Antibody Fv substitutions against an acylphosphatase from Actinomycetota

Target: MAVRRRVLVSGRVQGVFFREACRRRAEGEGVAGAIRNLPDGRVEASFEGDPDAVRRLVVWCRSGPPSATVEELEEIEEDPIGETGFRVL

Starting Fv (heavy chain HC and light chain LC, each numbered sequentially; residues with neither tag are the target's): VH: EVQLVESGGGLVQPGGSLRLSCAASGFSLSSYSIHWVRQAPGKGLEWVASISLFLIFKSYADSVKGRFTISADTSKNTAYLQMNSLRAEDTAVYYCARKATEYLTKDGYKYQYYWGQGTLVTVSS VL: DIQMTQSPSSLSASVGDRVTITCRASQSISYFVAWYQQKPGKAPKLLIYSNTNLESGVPSRFSGSRSGTDFTLTISSLQPEDFATYYCQQHRFGIWTFGQGTKVEIK

Folding the sequences together gives this model.
Amino acid sequence: MAVRRRVLVSGRVQGVFFREACRRRAEGEGVAGAIRNLPDGRVEASFEGDPDAVRRLVVWCRSGPPSATVEELEEIEEDPIGETGFRVL
Amino acid sequence: EVQLVESGGGLVQPGGSLRLSCAASGFSLSSYSIHWVRQAPGKGLEWVASISLFLIFKSYADSVKGRFTISADTSKNTAYLQMNSLRAEDTAVYYCARKATEYLTKDGYKYQYYWGQGTLVTVSS
Amino acid sequence: DIQMTQSPSSLSASVGDRVTITCRASQSISYFVAWYQQKPGKAPKLLIYSNTNLESGVPSRFSGSRSGTDFTLTISSLQPEDFATYYCQQHRFGIWTFGQGTKVEIK
């Protein structure tokens, strides 16, 4: 059964290829959703799909790509909406 | 409606054990983290432990590591705090809480916490 | 780990007063703080999240702000129902840290 999670990632997380790295991982796992930079300096992502795949992506976001410094991750559960594909916004 | 109801508190002697329950309704524990927070009489709030079944993750405050165990039973939608080797300083009202947020516009997020009413644990001879 | 040092520990105020409560994070990496109100015998109630965002149903006389590692809760005009204890809180990777609390008492 699909799950959906939204994350808000804080720290030095913009301008470090976070969105592209995340997209590649999400596509490799077959996870749908989207990722964007927020005006307040955070990165926001949504993930929908297989529970184990979504969990791995959320756990990855706690570290991010090598040039990122993640200081906090807020996780928000949402009801699945049937999203397909993963987009960089 | 989201509700959390704590139970299992009571009077226990030092060195004893007690298991607290946090019965959840209106949501599934398989999808949300549960946190235990305690408050000694006349004192402030102290975080105790957290569990995420989704992330397969547990964490504990240093003051309770090795003595307390957090767990959950999805078939009963109930989280538990097993408290062993109890001490007088563990006397407190124990709350369970669920962190949740309503996603609003990109201008801001709202975080809603759901807290139970608490259950009193008294550790006294 | 991050420690939150809350001040003052108590204050006395009259209805209509402006009240300011401060929390200081021990490290500069603490970006987001929540504020809770607690009345005797009741569970804590969320007022402010992410430093400045007002929780649904919370009166606009409550506001939050940040300057560096200092986080502030302000009540612009204290009302009778605002006499309570207030806590700041931050969390990081599932670990919650509360300030010591500020008791706001009627003068």
């Amino acid at each position: 059964m699909a799950v959906r999670r939204r994350v808000l990632v804080s720290g030095r997380v913009q301008g470090v290829f976070f969105r592209e790295a995340c997209r590649r991982r999400a596509e490799g796992e077959g996870v749908a959703g989207a990722i964007r930079n927020l005006p307040d300096g955070r990165v926001e992502a949504s993930f929908e799909g297989d529970p184990d795949a979504v969990r791995r992506l959320v756990v990855w976001c706690r570290s991010g790509p090598p040039s990122a410094t993640v200081e906090e991750l807020e996780e928000i559960e949402e009801d699945p909406i049937g999203e397909t594909g993963f987009r960089v916004l | 409606e989201v509700q959390l109801v704590e139970s299992g508190g009571g009077l226990v002697q030092p060195g004893g054990s007690l298991r607290l329950s946090c019965a959840a309704s209106g949501f599934s524990l398989s999808s949300y983290s549960i946190h235990w927070v305690r408050q000694a009489p006349g004192k402030g709030l102290e975080w105790v432990a957290s569990i995420s079944l989704f992330l397969i993750f547990k964490s504990y405050a240093d003051s309770v590591k090795g003595r307390f165990t957090i767990s959950a039973d999805t078939s009963k939608n109930t989280a538990y705090l097993q408290m062993n080797s109890l001490r007088a300083e563990d006397t407190a009202v124990y709350y369970c809480a669920r962190k949740a947020t309503e996603y609003l516009t990109k201008d801001g997020y709202k975080y809603q916490y759901y807290w139970g009413q608490g259950t009193l644990v008294t550790v006294s001879s | 780990d991050i420690q939150m040092t809350q001040s003052p520990s108590s204050l006395s105020a009259s209805v209509g007063d402006r009240v300011t409560i401060t929390c200081r994070a021990s490290q500069s990496i603490s970006y987001f703080v929540a504020w809770y109100q607690q009345k005797p015998g009741k569970a804590p109630k969320l007022l402010i999240y992410s430093n400045t965002n007002l929780e649904s149903g919370v009166p606009s006389r409550f506001s939050g702000s940040r300057s560096g590692t200092d986080f502030t809760l302000t009540i612009s005009s204290l009302q009778p129902e605002d006499f309570a204890t207030y806590y700041c809180q931050q969390h990081r990777f599932g670990i919650w840290t509360f300030g010591q609390g500020t008791k706001v008492e009627i003068k």

All structures and outcomes here were computed by a structure prediction model, and none was measured in a laboratory.

Round 1. HC p.Leu55Ile altered a CDR-H2 residue that rested on Val58, in a target helix. Predicted affinity decreased sharply, and the starting design remained the template. The model could not place the variant with confidence, so any explanation is tentative, but branching closer to the backbone may have fitted this site poorly.

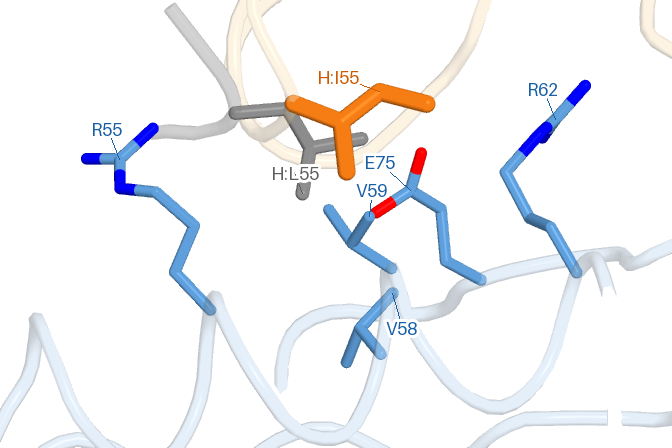
HC p.Leu55Ile near target Arg55, Val58 and Arg62, with the old side chain gray, the new one orange and target residues blue. Throughout, dashed lines are the polar contacts of just the one model drawn; the text goes by what most predictions agree on, which may be fewer bonds.

Round 2. HC p.Thr101Ile changed a CDR-H3 residue that lay against Ile76, on a target strand. The modelled interaction got stronger, and this variant became the template. The isoleucine reached Glu74 as well as Ile76, and LC Ser30 gained a backbone hydrogen bond to Glu71. A larger, nonpolar side chain probably covered the strand better.

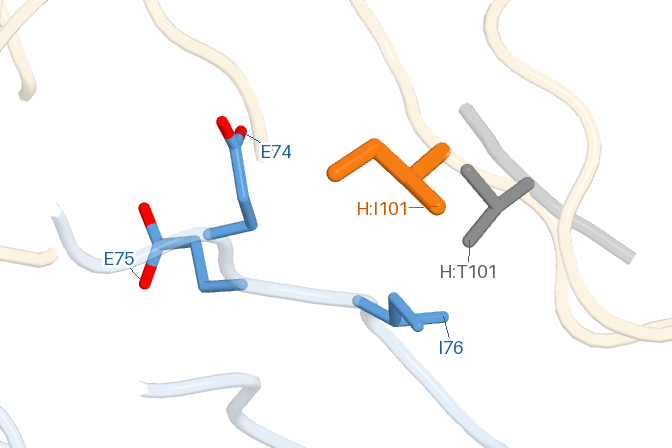
HC p.Thr101Ile with target Glu74, Glu75 and Ile76.

Round 3. HC p.Ser52Asn + HC p.Tyr109Gln combined CDR-H2 and CDR-H3 substitutions. The serine only grazed Glu75, whereas the tyrosine packed against Leu8 and Ile76 and hydrogen-bonded to Glu44. The pair was predicted to impair binding severely and was dropped. The asparagine still only grazed Glu75, and the glutamine kept just a faint contact with Leu8. Losing the ring and its hydroxyl was the likelier cause, though neither substitution was tested alone.

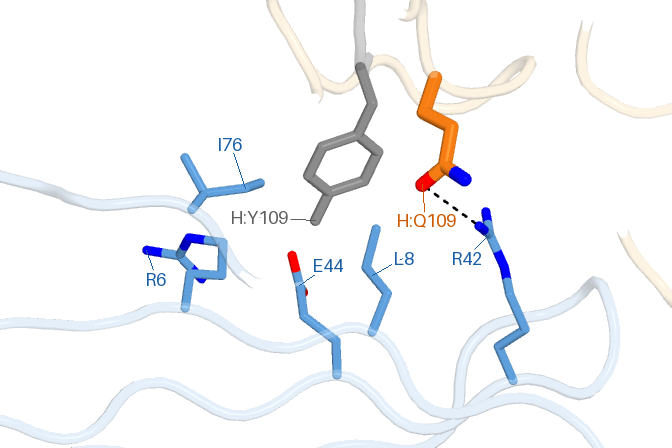
HC p.Tyr109Gln with target Leu8, Glu44 and Ile76.

Round 4. HC p.Tyr111Met replaced a CDR-H3 ring that leaned on Glu74. The variant was far inferior to the template by the score. Methionine made no lasting target contact, and LC Arg92 and LC Phe93 lost interactions with Glu71. The rigid ring may have both covered Glu74 and supported the neighbouring CDR-L3 loop.

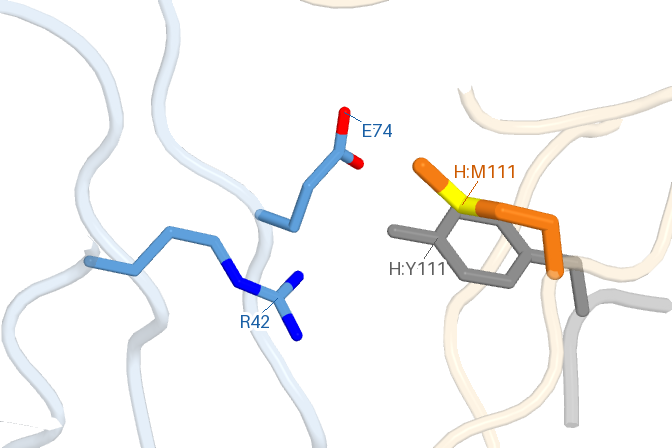
HC p.Tyr111Met with target Arg42 and Glu74.

Round 5. In HC p.Ser30Tyr + LC p.Phe93Ser, the CDR-H1 serine had brushed Arg5, while the CDR-L3 phenylalanine had packed against Arg62, Val70, Glu71 and Glu72, with a backbone hydrogen bond to Glu72. Predicted affinity decreased, and the template stayed. The binder shifted: the new tyrosine met Met1, Val3 and Pro51, and HC Tyr32 reached Glu77 to Asp79, but LC Ser93 hardly contacted Glu72. The HC Lys99 salt bridge to Glu74 and the HC Leu55 contact with Val58 disappeared. Peripheral gains apparently could not offset central losses.

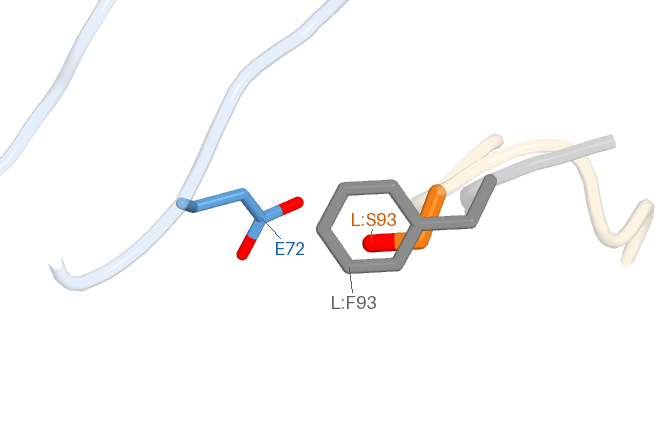
LC p.Phe93Ser with target Glu72, the old binder laid onto the new pose.

Round 6. LC p.Phe32Leu swapped a CDR-L1 ring that lay on Arg42. Predicted affinity was essentially unchanged, so the template was kept. Leucine found no stable partner on the target, suggesting that the Arg42 contact had contributed little.

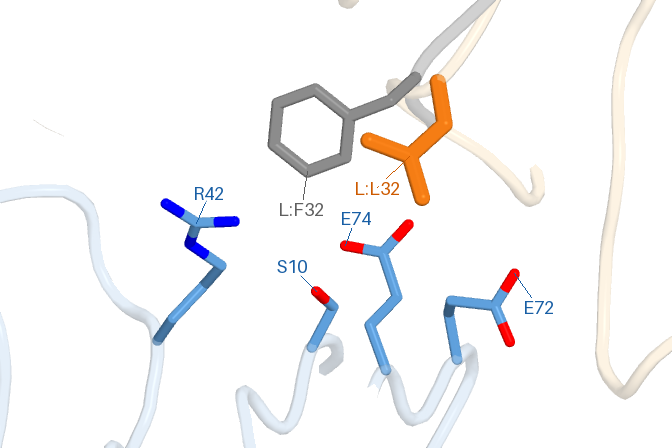
LC p.Phe32Leu with target Ser10 and Arg42.

Round 7. HC p.Phe54Ile + HC p.Tyr103Ala removed a CDR-H2 ring that packed against Arg5 and Arg55 and a CDR-H3 ring that skimmed Arg6, Glu44 and Ile76. The modelled interaction got much weaker, and both were discarded. The isoleucine contacted Glu75 instead, and the alanine made no persistent contact. HC Ile101 picked up Leu8, but HC Leu55 left Val58. The phenylalanine, whose flat face suited arginine side chains, was plausibly the greater loss, although the substitutions were not separated.

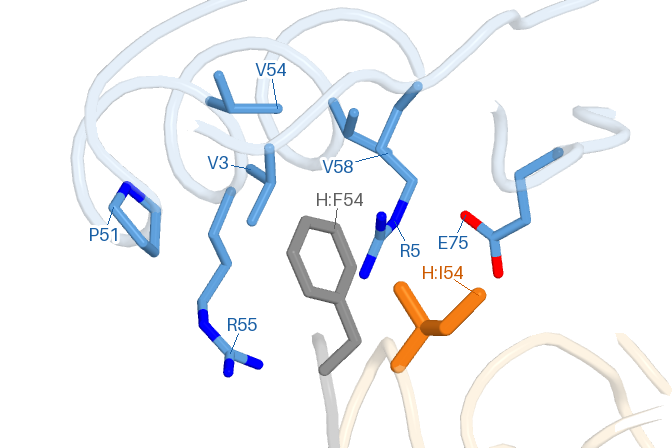
HC p.Phe54Ile with target Arg5, Arg55, Val58 and Glu75.

Round 8. LC p.His91Ser shortened a CDR-L3 residue that both packed against Glu72 and hydrogen-bonded to it. This was predicted to impair binding and was not retained. Serine preserved the hydrogen bond but lost the packing, which suggested that the ring's bulk mattered alongside its polarity.

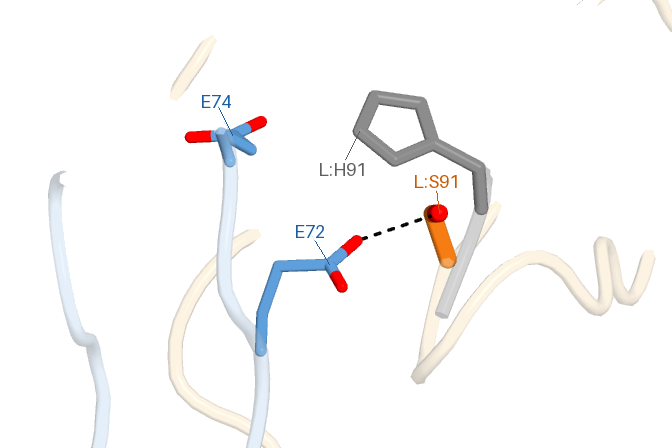
LC p.His91Ser with target Glu72 and Glu74.

Round 9. HC p.Tyr32Glu + HC p.Tyr109Arg + LC p.Phe93Met replaced a CDR-H1 tyrosine without a regular partner, the tyrosine on Leu8, Ile76 and Glu44, and the phenylalanine spanning Arg62 and Val70 to Glu72. Predicted affinity fell steeply, leaving the template in place. The glutamate stayed unengaged. The arginine kept Leu8 and formed a salt bridge with Glu44, but lost Ile76 and approached the like-charged Arg6. The methionine held Arg62 and Glu72 but not Val70 or Glu71. Reduced packing and charge repulsion could both have contributed.

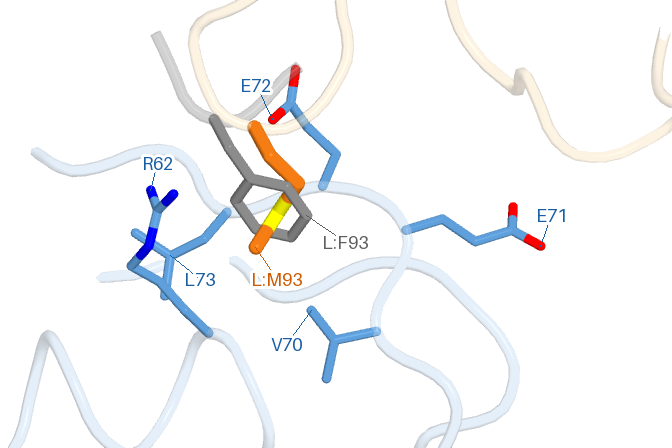
LC p.Phe93Met with target Arg62, Val70, Glu71 and Glu72.

Round 10. HC p.Phe54Ile + HC p.Leu55Met changed adjacent CDR-H2 residues, the first resting on Arg5 and Arg55, the second on Val58. By the score, the result was greatly inferior and was set aside. The binder settled differently, with isoleucine against Val3, Arg5 and Pro51 and methionine against Arg55 and Glu75. HC Tyr32 gained contacts around Asp79, while HC Ile101 lost Glu74 and HC Tyr109 lost Ile76. The original pair seemed to help hold CDR-H3 in position over the strand.

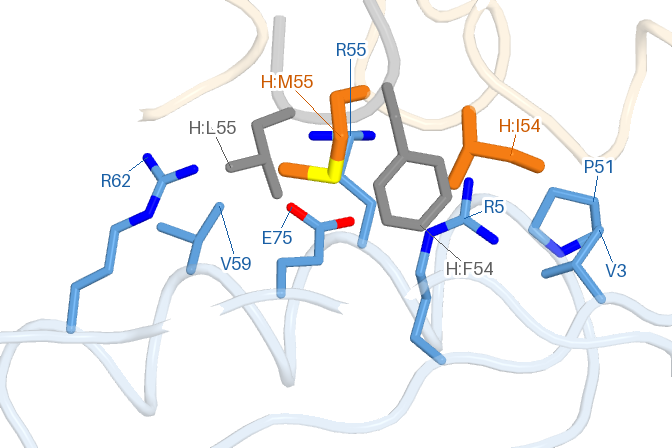
HC p.Phe54Ile + HC p.Leu55Met with target Val3, Arg5, Pro51, Arg55 and Glu75.

Round 11. LC p.Arg92His exchanged a CDR-L3 residue that packed against Glu71 and hydrogen-bonded to its backbone. The modelled interaction was about as strong as before, and the template stood. Histidine kept both interactions and added a backbone hydrogen bond to Glu72, so a full positive charge appeared unnecessary here.

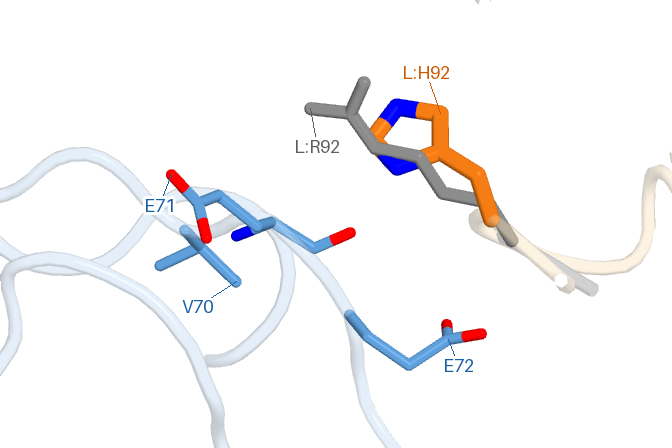
LC p.Arg92His with target Val70, Glu71 and Glu72.

Round 12. LC p.Phe93Tyr added a hydroxyl to the ring lying against Arg62 and Val70 to Glu72. It was predicted to impair binding heavily and was rejected. No reliable pose emerged, so contacts could not explain the result. The site may have lacked room or a partner for the hydroxyl.

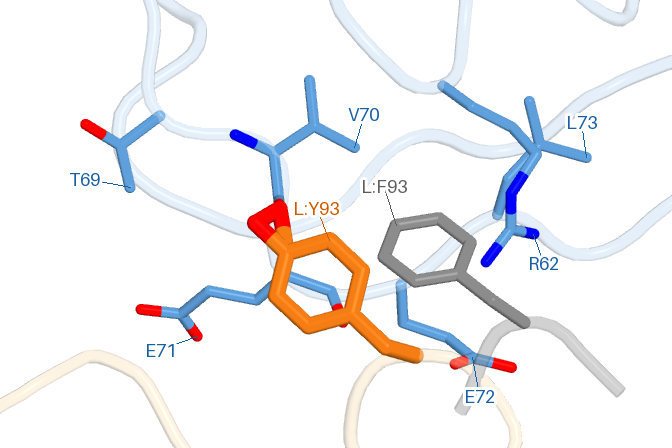
LC p.Phe93Tyr with target Arg62, Val70, Glu71 and Glu72.

Round 13. HC p.Tyr103Arg changed the CDR-H3 tyrosine that sat loosely by Arg6, Glu44 and Ile76. Predicted affinity increased, making this the new template. The arginine formed a salt bridge with Glu44 and packed against Arg6, while HC Asp107 gained contact with Pro39. These gains apparently outweighed the nearby positive charges of Arg6 and Arg36. Unlike in round 9, an arginine reached Glu44 with HC Tyr109 left intact.

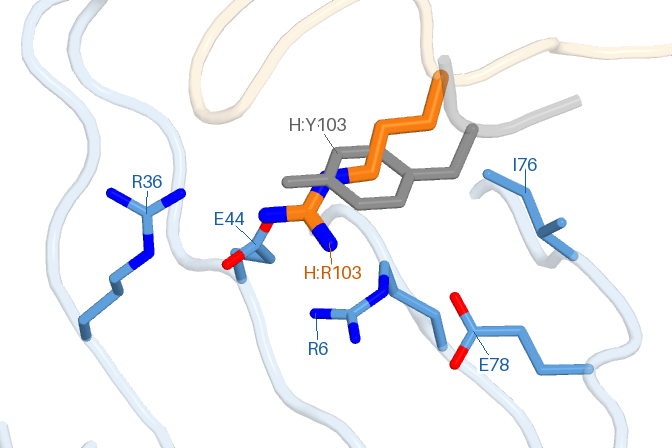
HC p.Tyr103Arg with target Arg6, Arg36 and Glu44.

Round 14. HC p.Ser31Asp + HC p.Ser52Asn replaced a CDR-H1 serine that touched and hydrogen-bonded to Glu77 and the CDR-H2 serine at the fringe of Glu75. Together they were predicted to improve binding, and both entered the template. The aspartate formed a salt bridge with Arg5, though it remained against the like-charged Glu77. The asparagine now hydrogen-bonded to Glu75, as it had not in round 3, and LC His91 gained packing on Glu74. Either new polar link could have supplied the benefit.

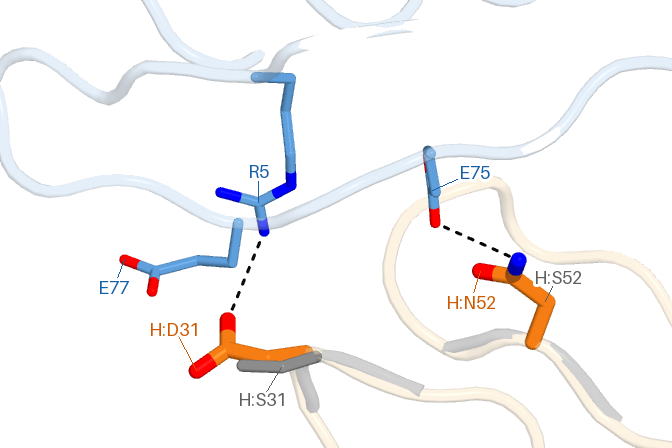
HC p.Ser31Asp + HC p.Ser52Asn with target Arg5, Glu75 and Glu77.

Round 15. HC p.Thr105Ser + LC p.Phe32Thr altered a CDR-H3 residue with no consistent target contact and the ring on Arg42. The variant was level with the template by the score and was not adopted. Neither new side chain engaged the target, while HC Lys106 came against the like-charged Arg36. As in round 6, the ring seemed dispensable.

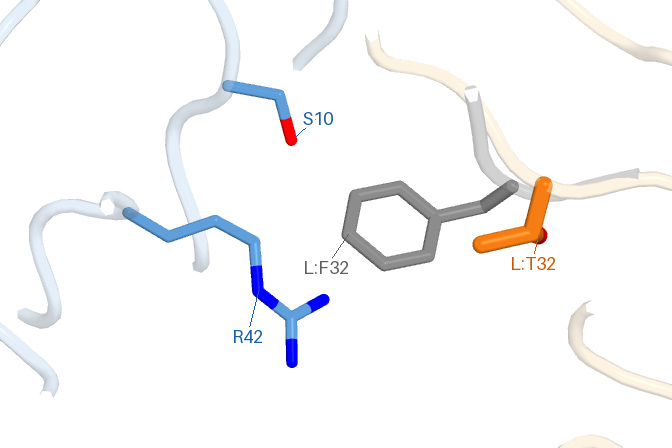
LC p.Phe32Thr with target Ser10 and Arg42.

Round 16. HC p.Glu102Tyr replaced a CDR-H3 residue that had no sustained contact with the target. The modelled interaction weakened greatly, and the template was retained. The tyrosine only just reached Glu75, the binder moved, and HC Tyr111 lost a hydrogen bond to Glu74. Direct contacts explained little; the glutamate may have supported the loop's shape, or the ring may have been too bulky.

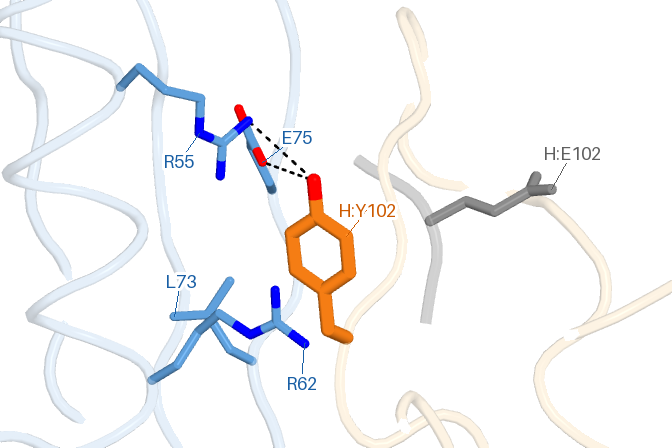
HC p.Glu102Tyr with target Arg55, Arg62 and Glu75, the old binder laid onto the new pose.

Round 17. HC p.Tyr32Lys placed a positive charge at a CDR-H1 position that had no settled partner. Predicted affinity held about steady, and the template did not change. Lysine formed a salt bridge with Glu77, but HC Asp31 lost its packing there and LC Ser30 lost its backbone hydrogen bond to Glu71. The gain and losses may have cancelled.

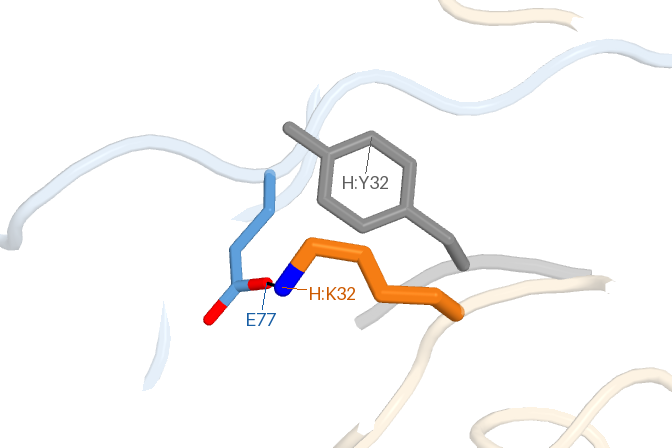
HC p.Tyr32Lys with target Glu77.

Round 18. HC p.Tyr32Lys + HC p.Ile56Arg + HC p.Phe57Ile joined the same lysine substitution to two in CDR-H2, where the isoleucine had packed against Arg55 and the phenylalanine had brushed Arg62. This variant was superior by the score, and all three were carried forward. Lysine again paired with Glu77, the new isoleucine packed against Arg62, and the arginine sat near the like-charged Arg55. Since lysine alone had been neutral, the gain probably required one or both CDR-H2 substitutions. Closer packing on Arg62 was plausible; the contacts showed no benefit from the arginine.

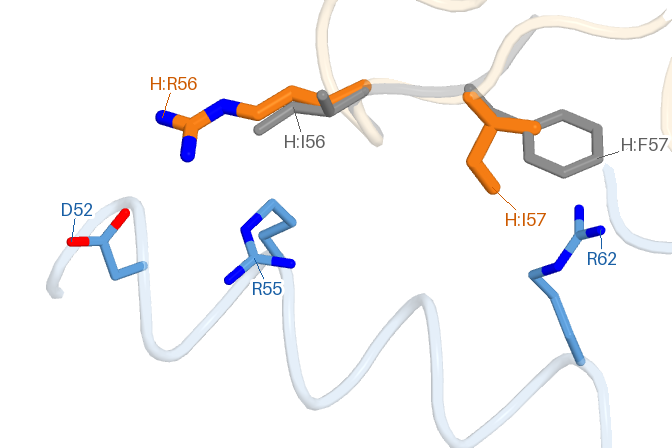
HC p.Ile56Arg + HC p.Phe57Ile with target Asp52, Arg55 and Arg62.

The round 18 design was the best overall, with a confidently modelled interface and predicted affinity far above the start. It carried HC p.Ser31Asp + p.Tyr32Lys + p.Ser52Asn + p.Ile56Arg + p.Phe57Ile + p.Thr101Ile + p.Tyr103Arg, with LC unchanged.

Final sequence: VH: EVQLVESGGGLVQPGGSLRLSCAASGFSLSDKSIHWVRQAPGKGLEWVASINLFLRIKSYADSVKGRFTISADTSKNTAYLQMNSLRAEDTAVYYCARKAIERLTKDGYKYQYYWGQGTLVTVSS VL: DIQMTQSPSSLSASVGDRVTITCRASQSISYFVAWYQQKPGKAPKLLIYSNTNLESGVPSRFSGSRSGTDFTLTISSLQPEDFATYYCQQHRFGIWTFGQGTKVEIK

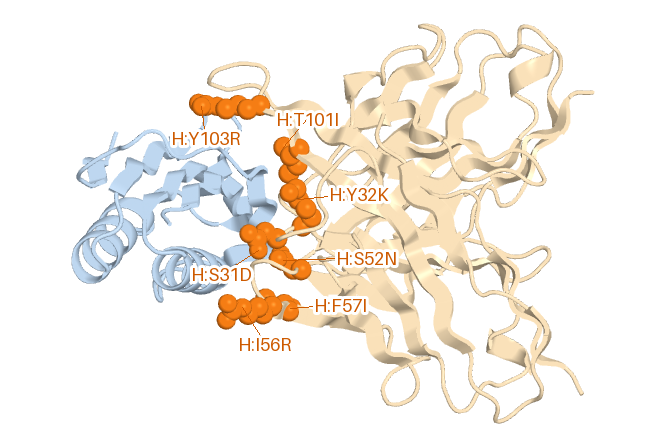
The whole final complex, with the target pale blue, the binder pale orange and side chains differing from the start as orange spheres.

The predictions favored close packing along the target's acidic strand from Glu71 to Glu77 and on the neighbouring helix. Rings carried much of this: HC Tyr109 over Leu8 and Ile76, HC Tyr111 on Glu74, LC His91 on Glu72, LC Phe93 between Arg62 and Val70 to Glu72, and HC Phe54 on Arg5 and Arg55. Aliphatic side chains completed it, with HC Leu55 on Val58 and HC Ile101 on Glu74 and Ile76.

Polar partners were favored around that packing, notably HC Arg103 for Glu44 and, as a pair, HC Asp31 for Arg5 and HC Asn52 for Glu75. HC Lys99 bridged to Glu74, while HC Lys32 and HC Ile57 helped, if at all, only as part of a combination. LC Phe32 and LC Arg92 tolerated the replacements tried.

The predictions argued against shrinking the central rings, trading their packing for a salt bridge, or putting tyrosine in place of HC Glu102. Even near-identical replacements, isoleucine for HC Leu55 and tyrosine for LC Phe93, were strongly disfavored.